The target is an acyloxyacyl hydrolase from Pseudomonadota.

Target sequence: MYSKFIKSLSIVTLLLTSISTARSEGFTYSIGNFDHSDDKKKAAMFQLDYDSDRKLFGSPIGDFKPVIGFLLTEDKAKYGYAGVRIDYKLANNSILISPSFTPGVYGKGDGKDLGHAIEFKSQVRAALNLSPTANIGISYSHISNASLGNKNPGANNYSIGFQKNF

Starting binder: DDDDDDDDDEDSEEQKERSKLASKAFVKFVRLIAKALENGGLSPEEEKEAKRLLLFFMNLYFKGFQ

The predicted pose of the binder on its target:
Amino acid sequence: MYSKFIKSLSIVTLLLTSISTARSEGFTYSIGNFDHSDDKKKAAMFQLDYDSDRKLFGSPIGDFKPVIGFLLTEDKAKYGYAGVRIDYKLANNSILISPSFTPGVYGKGDGKDLGHAIEFKSQVRAALNLSPTANIGISYSHISNASLGNKNPGANNYSIGFQKNF
Amino acid sequence: DDDDDDDDDEDSEEQKERSKLASKAFVKFVRLIAKALENGGLSPEEEKEAKRLLLFFMNLYFKGFQ
């Protein structure tokens, strides 16, 4: 009678201890320029990302970990996405380089028409540790519908972001 | 002069099929990400599927760059 309860408690305890040891998990708050090279369509943007430390799968180039986030522009464009990142910690863990790839759904609002609701974002973040649980960095990203639409104008974005881990 | 149904139909049909495949793949991929977050990971079979879906998206993405 007690074995199922003990097994369930053990699983929950293991999951909780795994979460408590994950120091790469966190939120990144970013501000920047959406499609900065297009003088007529560029817009200020805000981006919020949640980085999970849970591994989706491994690979020779690193562990792919989940990213969920969204991006809003001053022109009310919206982009919600979910995908993967790899975290490369360099220089005795003082520098983070984090490439990511996030499929998502885009709505233009009053902003740039990207030619399809499905959009893919590739991003590289380079950050410096401020503490064991905080970093600040810059990001460059490209958004593309991968020619799923008749037009694929894309968007290139720069941002500055602060990450807090837990 | 009502001949506006030229050679564009083939490209439109191909794009329509690619969009359909991409939409289905996106729903599957989001579900796998949600499951990983919920359960703390994926099974070996689910890892294979997540890799397959990621490669599918990346092939679409980089083909679009040329």
């Amino acid at each position: 009678m007690y074995s199922k309860f003990i097994k369930s408690l053990s699983i929950v305890t293991l999951l909780l201890t795994s979460i408590s040891t994950a120091r790469s998990e966190g939120f990144t708050y970013s501000i920047g320029n959406f499609d900065h090279s297009d003088d007529k369509k560029k817009a200020a943007m805000f981006q919020l990302d949640y980085d999970s430390d849970r591994k989706l799968f491994g690979s020779p180039i690193g562990d792919f970990k989940p990213v969920i986030g969204f991006l809003l522009t001053e022109d009310k464009a919206k982009y919600g996405y979910a995908g993967v990142r790899i975290d490369y910690k360099l220089a005795n863990n003082s520098i983070l380089i984090s490439p990511s790839f996030t499929p998502g759904v885009y709505g233009k609002g009053d902003g740039k028409d990207l030619g399809h609701a499905i959009e893919f974002k590739s991003q590289v973040r380079a950050a410096l540790n401020l503490s064991p649980t905080a970093n600040i960095g810059i990001s460059y990203s490209h958004i593309s519908n991968a020619s799923l639409g008749n037009k694929n104008p894309g968007a290139n974005n720069y941002s500055i972001g602060f990450q807090k881990n837990f | 002069d009502d001949d506006d149904d030229d050679d564009d139909d083939e490209d439109s049909e191909e794009q329509k099929e690619r969009s359909k495949l991409a939409s289905k793949a996106f729903v599957k991929f989001v579900r796998l990400i949600a499951k990983a977050l919920e359960n703390g990971g994926l099974s070996p079979e689910e890892e294979k599927e997540a890799k397959r879906l990621l490669l599918f998206f990346m092939n679409l993405y980089f083909k679009g760059f040329q």

Every structure and effect described here is a computed prediction, and none rests on a binding measurement.

Trial 1, E47->V, leaves predicted affinity essentially unchanged. In helix 3 of the binder, E47 lies against target L56 and F57, whereas valine reaches only F57. The glutamate appears dispensable, and the starting design remains the running best.

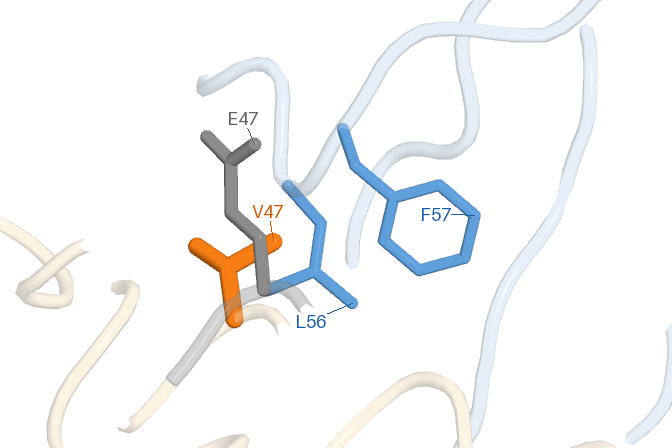
E47->V near target L56 and F57, with the old side chain in gray, the new one in orange and target residues in blue. These views use one predicted model apiece and draw its polar contacts as dashes; some don't hold up in repeat predictions, and the text doesn't count them.

Trial 2 combines F26->S, K51->Q, L54->A and F65->P, and predicted affinity decreases. Serine in helix 2 gives up the phenylalanine's contacts with target P103, G104 and V105. Alanine keeps target F57 but loses F64, V84 and F101, while proline trades target H142 for S147. Reduced hydrophobic burial is a likely cause, although no edit is isolated.

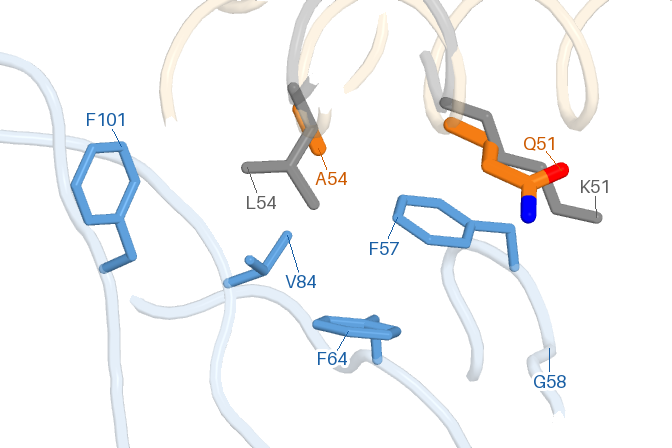
L54->A and K51->Q with target F57, G58, F64, V84 and F101.

In trial 3, Y61->Q is predicted to destabilize the complex. This helix 3 tyrosine rests against target F101, F120, S122, H142 and S144 and hydrogen-bonds to S122. Glutamine keeps the phenylalanine contacts and bonds to S144 instead, but both it and binder F65 lose touch with target H142. A replacement hydrogen bond apparently cannot make up for the broad aromatic ring.

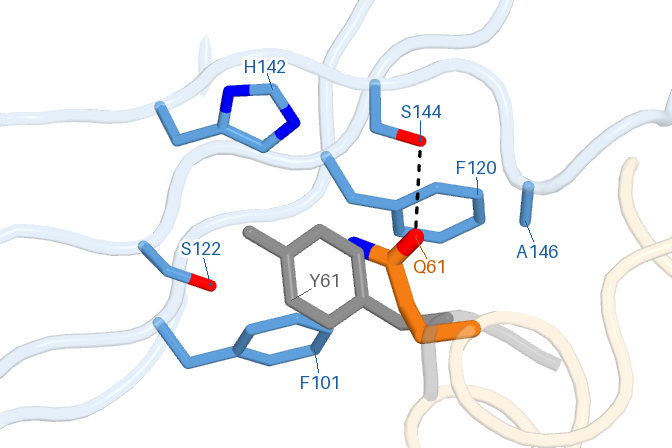
Y61->Q with target F101, F120, S122, H142, S144 and A146.

Trial 4, A36->L, gives a predicted gain and becomes the running best. The helix 2 alanine only grazes the target, but leucine extends across target R54, K55, L56 and P66, and the backbones of binder L36 and L37 now hydrogen-bond to R54. Covering this surface with a larger nonpolar group seems to outweigh the contacts that binder F29 and L37 give up.

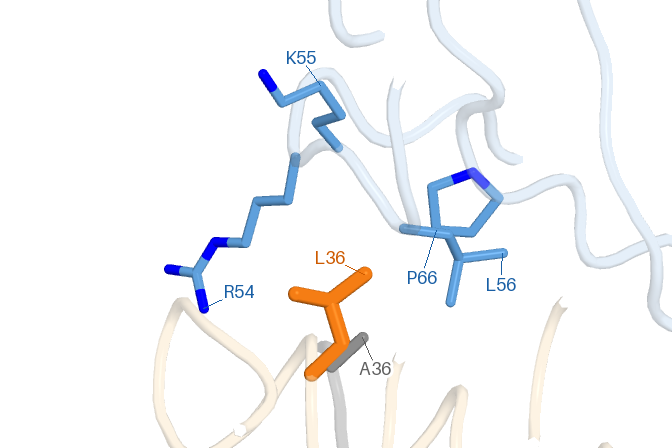
A36->L with target R54, K55, L56 and P66.

Trial 5 introduces Q15->N, R18->I, S19->H and F57->W, and predicted affinity decreases sharply. In the running best, binder Q15 and S19 hydrogen-bond to target N150 and H116, and binder F57 meets target F101, P103 and F120. Altered polar reach or crowding by tryptophan could be responsible, but the variant cannot be placed reliably on the target.

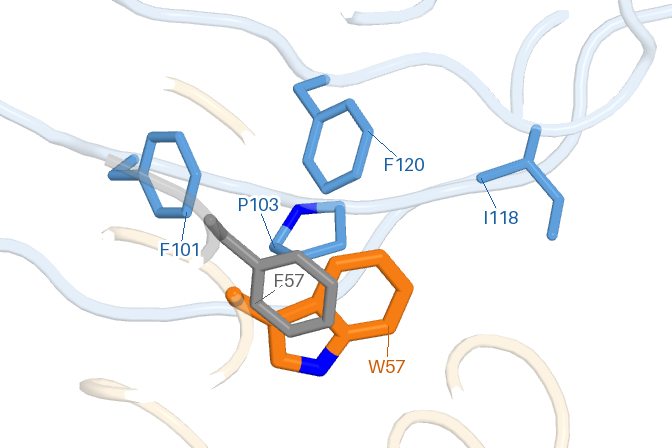
Binder F57->W with target F101, P103, I118 and F120.

With Q15->E, F26->E, G40->D and M58->W, trial 6 incurs a large predicted loss. No dependable binding mode emerges, so the cause is uncertain. Glutamate 26 would put a charge on the nonpolar patch around target P103, and tryptophan would add bulk where binder M58 meets target F101.

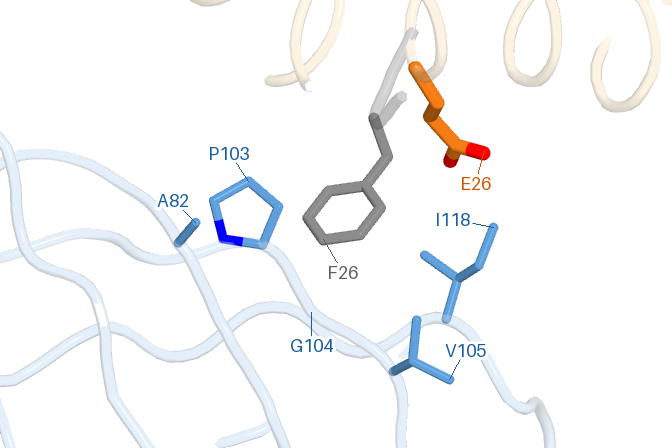
F26->E, overlaid on the earlier design's pose, with target A82, P103, G104, V105 and I118.

Trial 7 pairs I33->L with E38->M and has no appreciable effect on predicted affinity. Leucine preserves the helix 2 contacts with target L56, P66, A82 and G83, dropping only I68, so either aliphatic shape seems to fit. Position 38 remains at the fringe of target R54. Neither edit is kept.

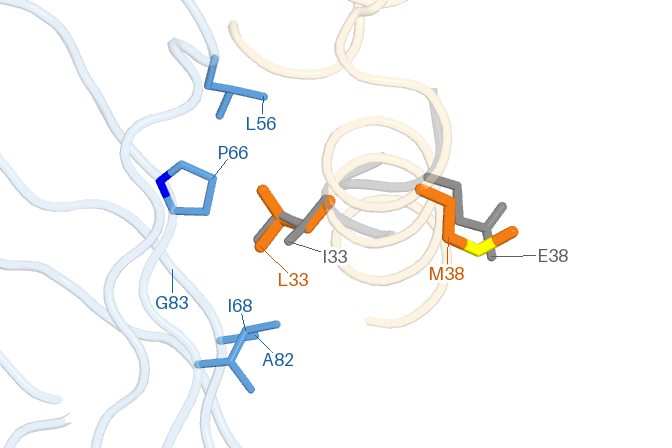
I33->L and E38->M with target L56, P66, I68, A82 and G83.

The edits of trial 8, F26->Y and F57->R, are predicted to destabilize the complex severely. Tyrosine still covers target P103 and G104. Arginine hydrogen-bonds to the backbone of target A82 but abandons F101 and F120, and binder Y61 and F65 also lose contacts. A charge in this hydrophobic site is the likelier culprit, though the edits are not separated.

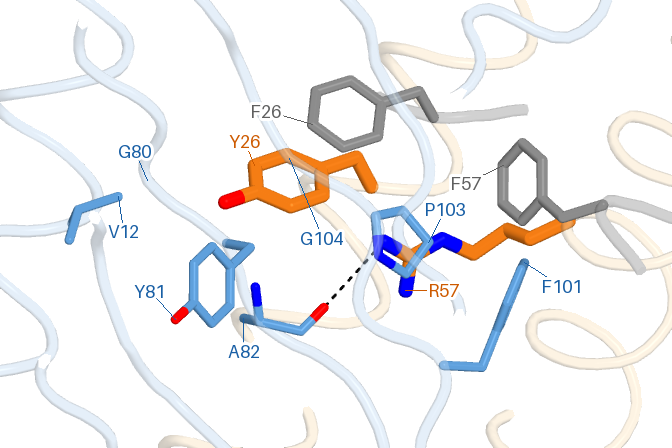
Binder F26->Y and F57->R with target residues including A82, F101, P103 and G104.

In trial 9, F29->M, L36->I, L37->I and F65->M produce a large predicted loss. All preserve hydrophobicity, yet the modelled placement becomes unreliable. Isoleucine branches close to the backbone and favors helices less than leucine does, which might disturb the end of helix 2 where it bonds to target R54.

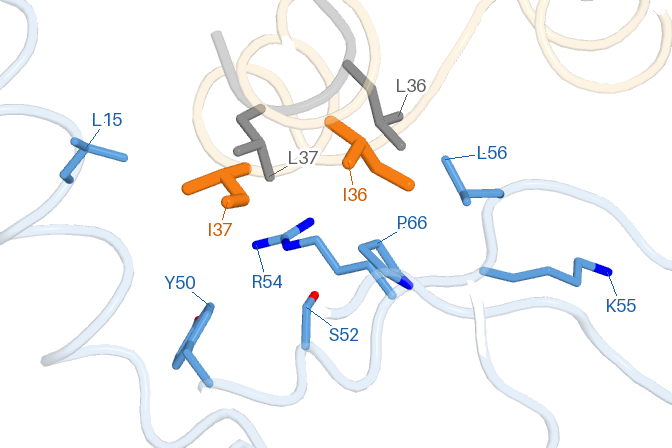
L36->I and L37->I with target residues including Y50, R54, K55, L56 and P66.

Predicted affinity decreases steeply in trial 10, which makes F26->I, F29->L, L36->A and K51->M. Isoleucine retains only target P103, and leucine 29 shifts from target G83 to P103. Alanine undoes the earlier improvement, removing the packing and backbone hydrogen bonds around target R54. That reversal probably contributes but need not explain the whole loss.

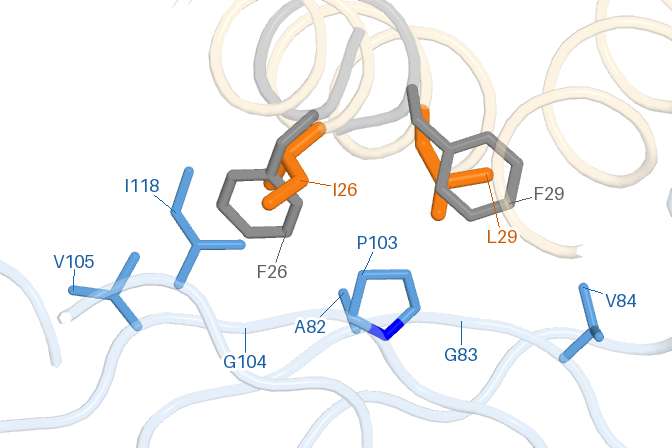
F26->I and F29->L with target residues including A82, G83, P103 and G104.

Trial 11 brings D11->L, E47->Q, K51->M and L54->M, and predicted affinity increases. All four enter the running best. Leucine gives the binder's N-terminal loop a contact with target G149, and the backbone of binder E10 bonds to target N150. Methionine 54 exchanges target F64 for P103, methionine 51 stays against target F57, and glutamine makes only glancing contact. Removing charges beside nonpolar surface may help, but the credit cannot be divided.

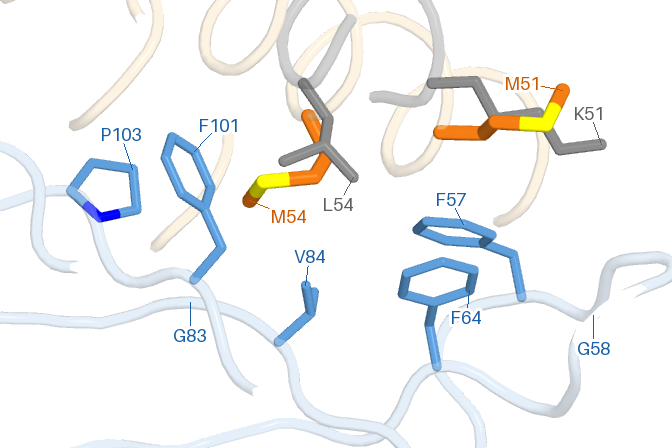
L54->M and K51->M with target residues including F57, F64, V84, F101 and P103.

Trial 12, Q15->K with K48->Q, is predicted to be neutral and is not adopted. Lysine keeps the hydrogen bond to the backbone of target G149 but loses the one to N150, which therefore seems expendable. Binder position 48 has no lasting target contact in either form.

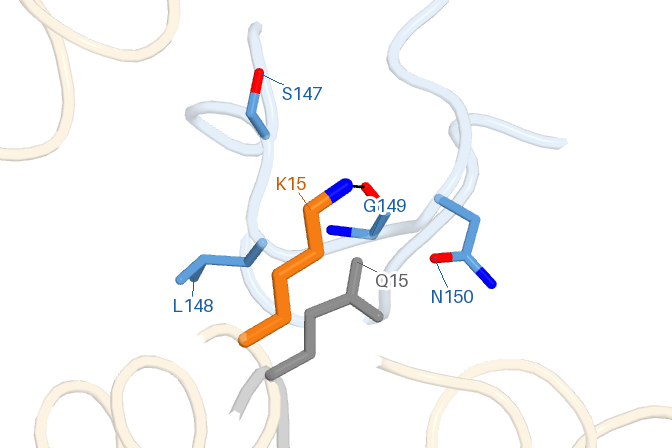
Q15->K with target S147, L148, G149 and N150.

For trial 13, V27->L and F29->P, the predicted loss is large. Binder V27 is not a regular contact, whereas F29 lies on target L56 and G83. Proline removes that ring and lacks the backbone NH needed within a helix, so distortion of helix 2 is plausible, although no trustworthy model of the complex confirms it.

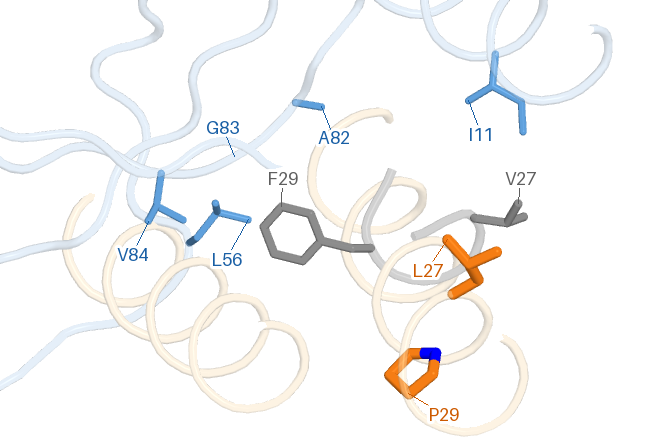
F29->P and V27->L, overlaid on the earlier design's pose, with target residues including L56, G83 and V84.

Trial 14 applies L11->E, F26->I, M51->R and L60->Q, with little change in predicted affinity, and the running best stands. Isoleucine again holds only target P103, glutamate loosens the contact with target G149, and arginine still lies along target F57. New hydrogen bonds from binder Q15 and R18 to the backbones of target S147 and A146 may compensate. Position 26 evidently need not be aromatic in this setting.

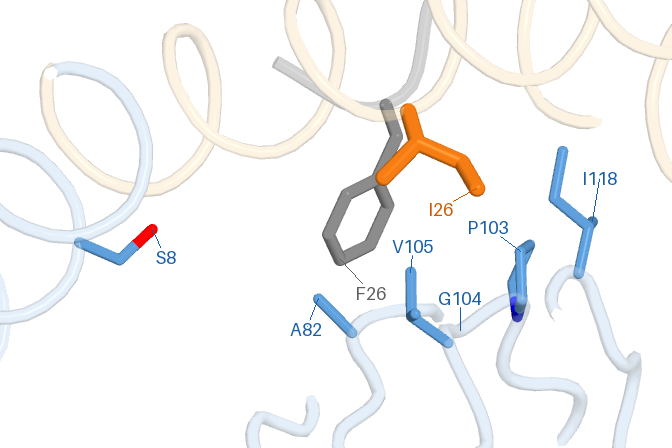
F26->I with target residues including A82, P103, G104 and V105.

In trial 15, F57->L and G64->S are predicted to stabilize the complex, and both join the running best. Leucine keeps target P103 and F120 while releasing F101, and serine adds a contact with target A146 that glycine lacked. Binder F29 also reaches target V84. A compact hydrophobe may seat better here, and serine may steady helix 3 relative to flexible glycine, but neither is tested alone.

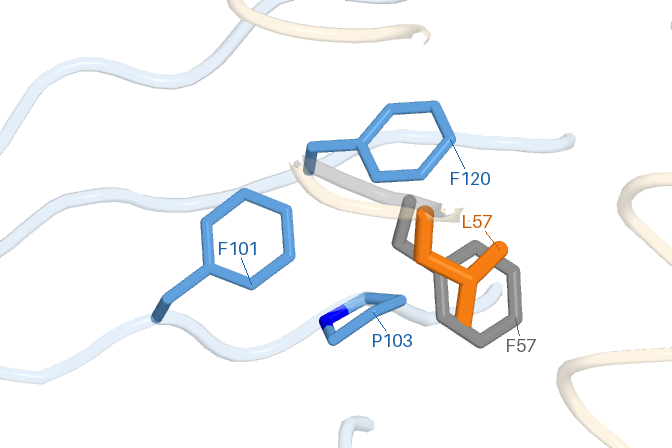
Binder F57->L with target F101, P103 and F120.

Trial 16, comprising F26->Q, G40->K, L60->R and F65->A, yields a large predicted loss. The edits remove the rings lying on target P103 and H142 and add positive charges, one near target R54. Any of these could matter, and the binder's position is too uncertain to tell.

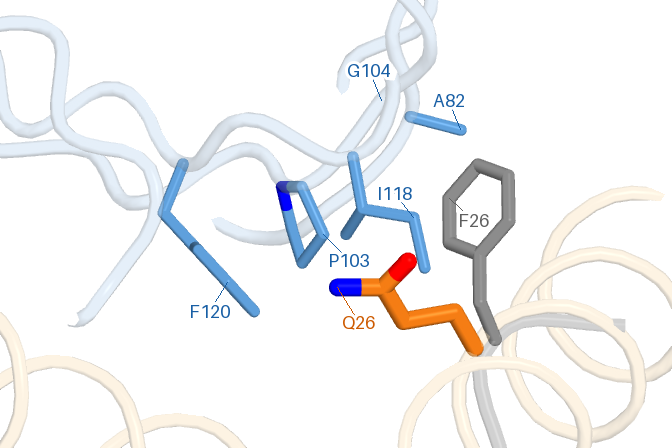
F26->Q, overlaid on the earlier design's pose, with target A82, P103, G104, I118 and F120.

F26->W alone, in trial 17, leaves predicted affinity about level and is not retained. Tryptophan keeps target A82, P103 and G104, adds Y81 and V105, and hydrogen-bonds to the backbones of A82 and P103. The site has room for a larger ring, but the contacts do not explain the absence of a gain.

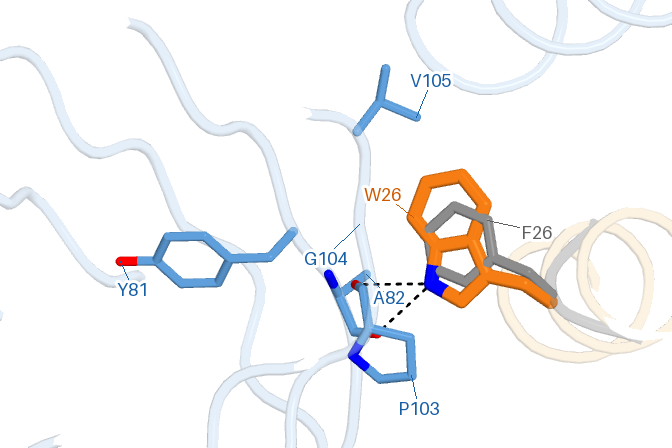
F26->W with target Y81, A82, P103, G104 and V105.

Trial 18 joins L36->M with A50->Y, and predicted affinity decreases greatly. Methionine keeps only target P66, forfeiting R54, K55 and L56. The binder's new tyrosine leaves target F57 for L56, G83 and V84, while binder F29 loses L56. The bulky ring may displace its neighbors, although the loss of leucine could matter as much.

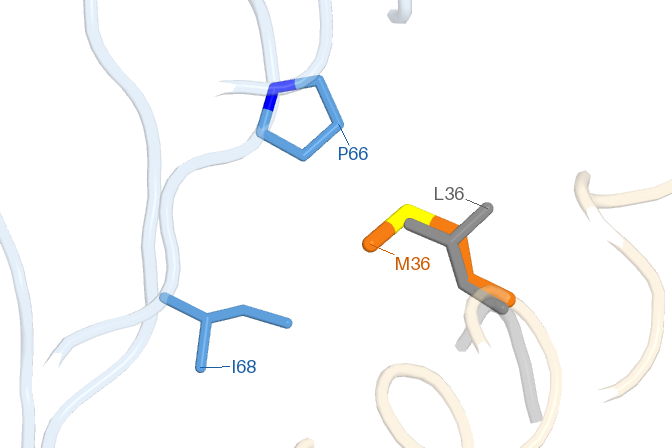
L36->M, with the earlier binder overlaid on the new pose, near target P66 and I68.

Trial 19 makes E10->M, S19->L, L42->M and M51->V, which are predicted to destabilize the complex strongly. Position 10 loses its backbone bond to target N150, and leucine 19 replaces the hydrogen bond to target H116 with packing on H116 and I118. Positions 42 and 51 keep their partners. The lost polar links may be responsible, though the edits are not resolved individually.

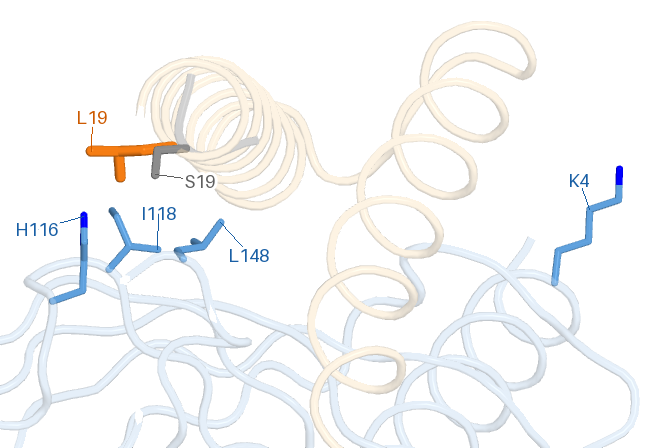
S19->L with target K4, H116, I118 and L148.

The best design overall is that of trial 15, with a large predicted gain over the start. It carries D11->L, A36->L, E47->Q, K51->M, L54->M, F57->L and G64->S.

Final binder: DDDDDDDDDELSEEQKERSKLASKAFVKFVRLIAKLLENGGLSPEEQKEAMRLMLFLMNLYFKSFQ

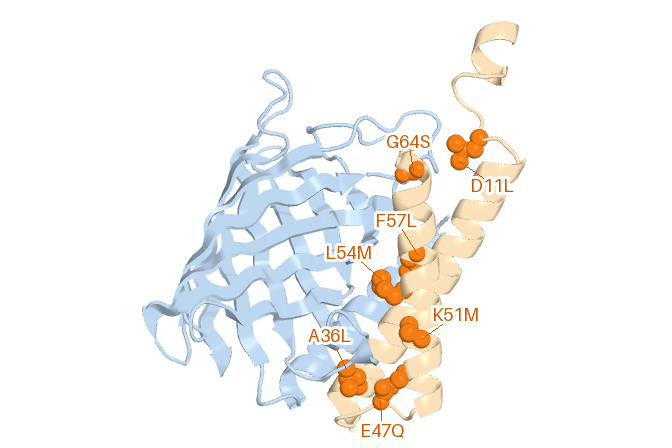
The final complex, with the target in pale blue, the binder in pale orange and side chains that differ from the start as orange spheres.

The predictions favor a binder that lays nonpolar side chains from two helices across the target's strands. The clearest preferences, each supported by a single edit, are leucine over alanine at binder position 36, against target R54, K55, L56 and P66, and tyrosine over glutamine at 61, against target F101, F120, S122 and H142.

Between these anchors, binder position 26 accepts phenylalanine, tryptophan or, alongside other edits, isoleucine over target P103, and position 33 accepts isoleucine or leucine. Binder F29, a small residue at 50, methionine at 54 and leucine at 57 cover target L56, F57, V84, F101, P103 and F120. At the edge, the favored design keeps hydrogen bonds from binder E10, Q15 and S19 to target H116 and the loop around G149, with binder S64 and F65 against target A146 and H142. Binder positions 38, 47, 48 and 51 appear more permissive.

The predictions disfavor variants with small or nonaromatic polar residues at binder position 26, arginine or tryptophan at 57, tyrosine at 50, proline within the helices, or a replacement for L36, although most of that evidence comes from combined edits. Extra contacts alone do not ensure higher predicted affinity.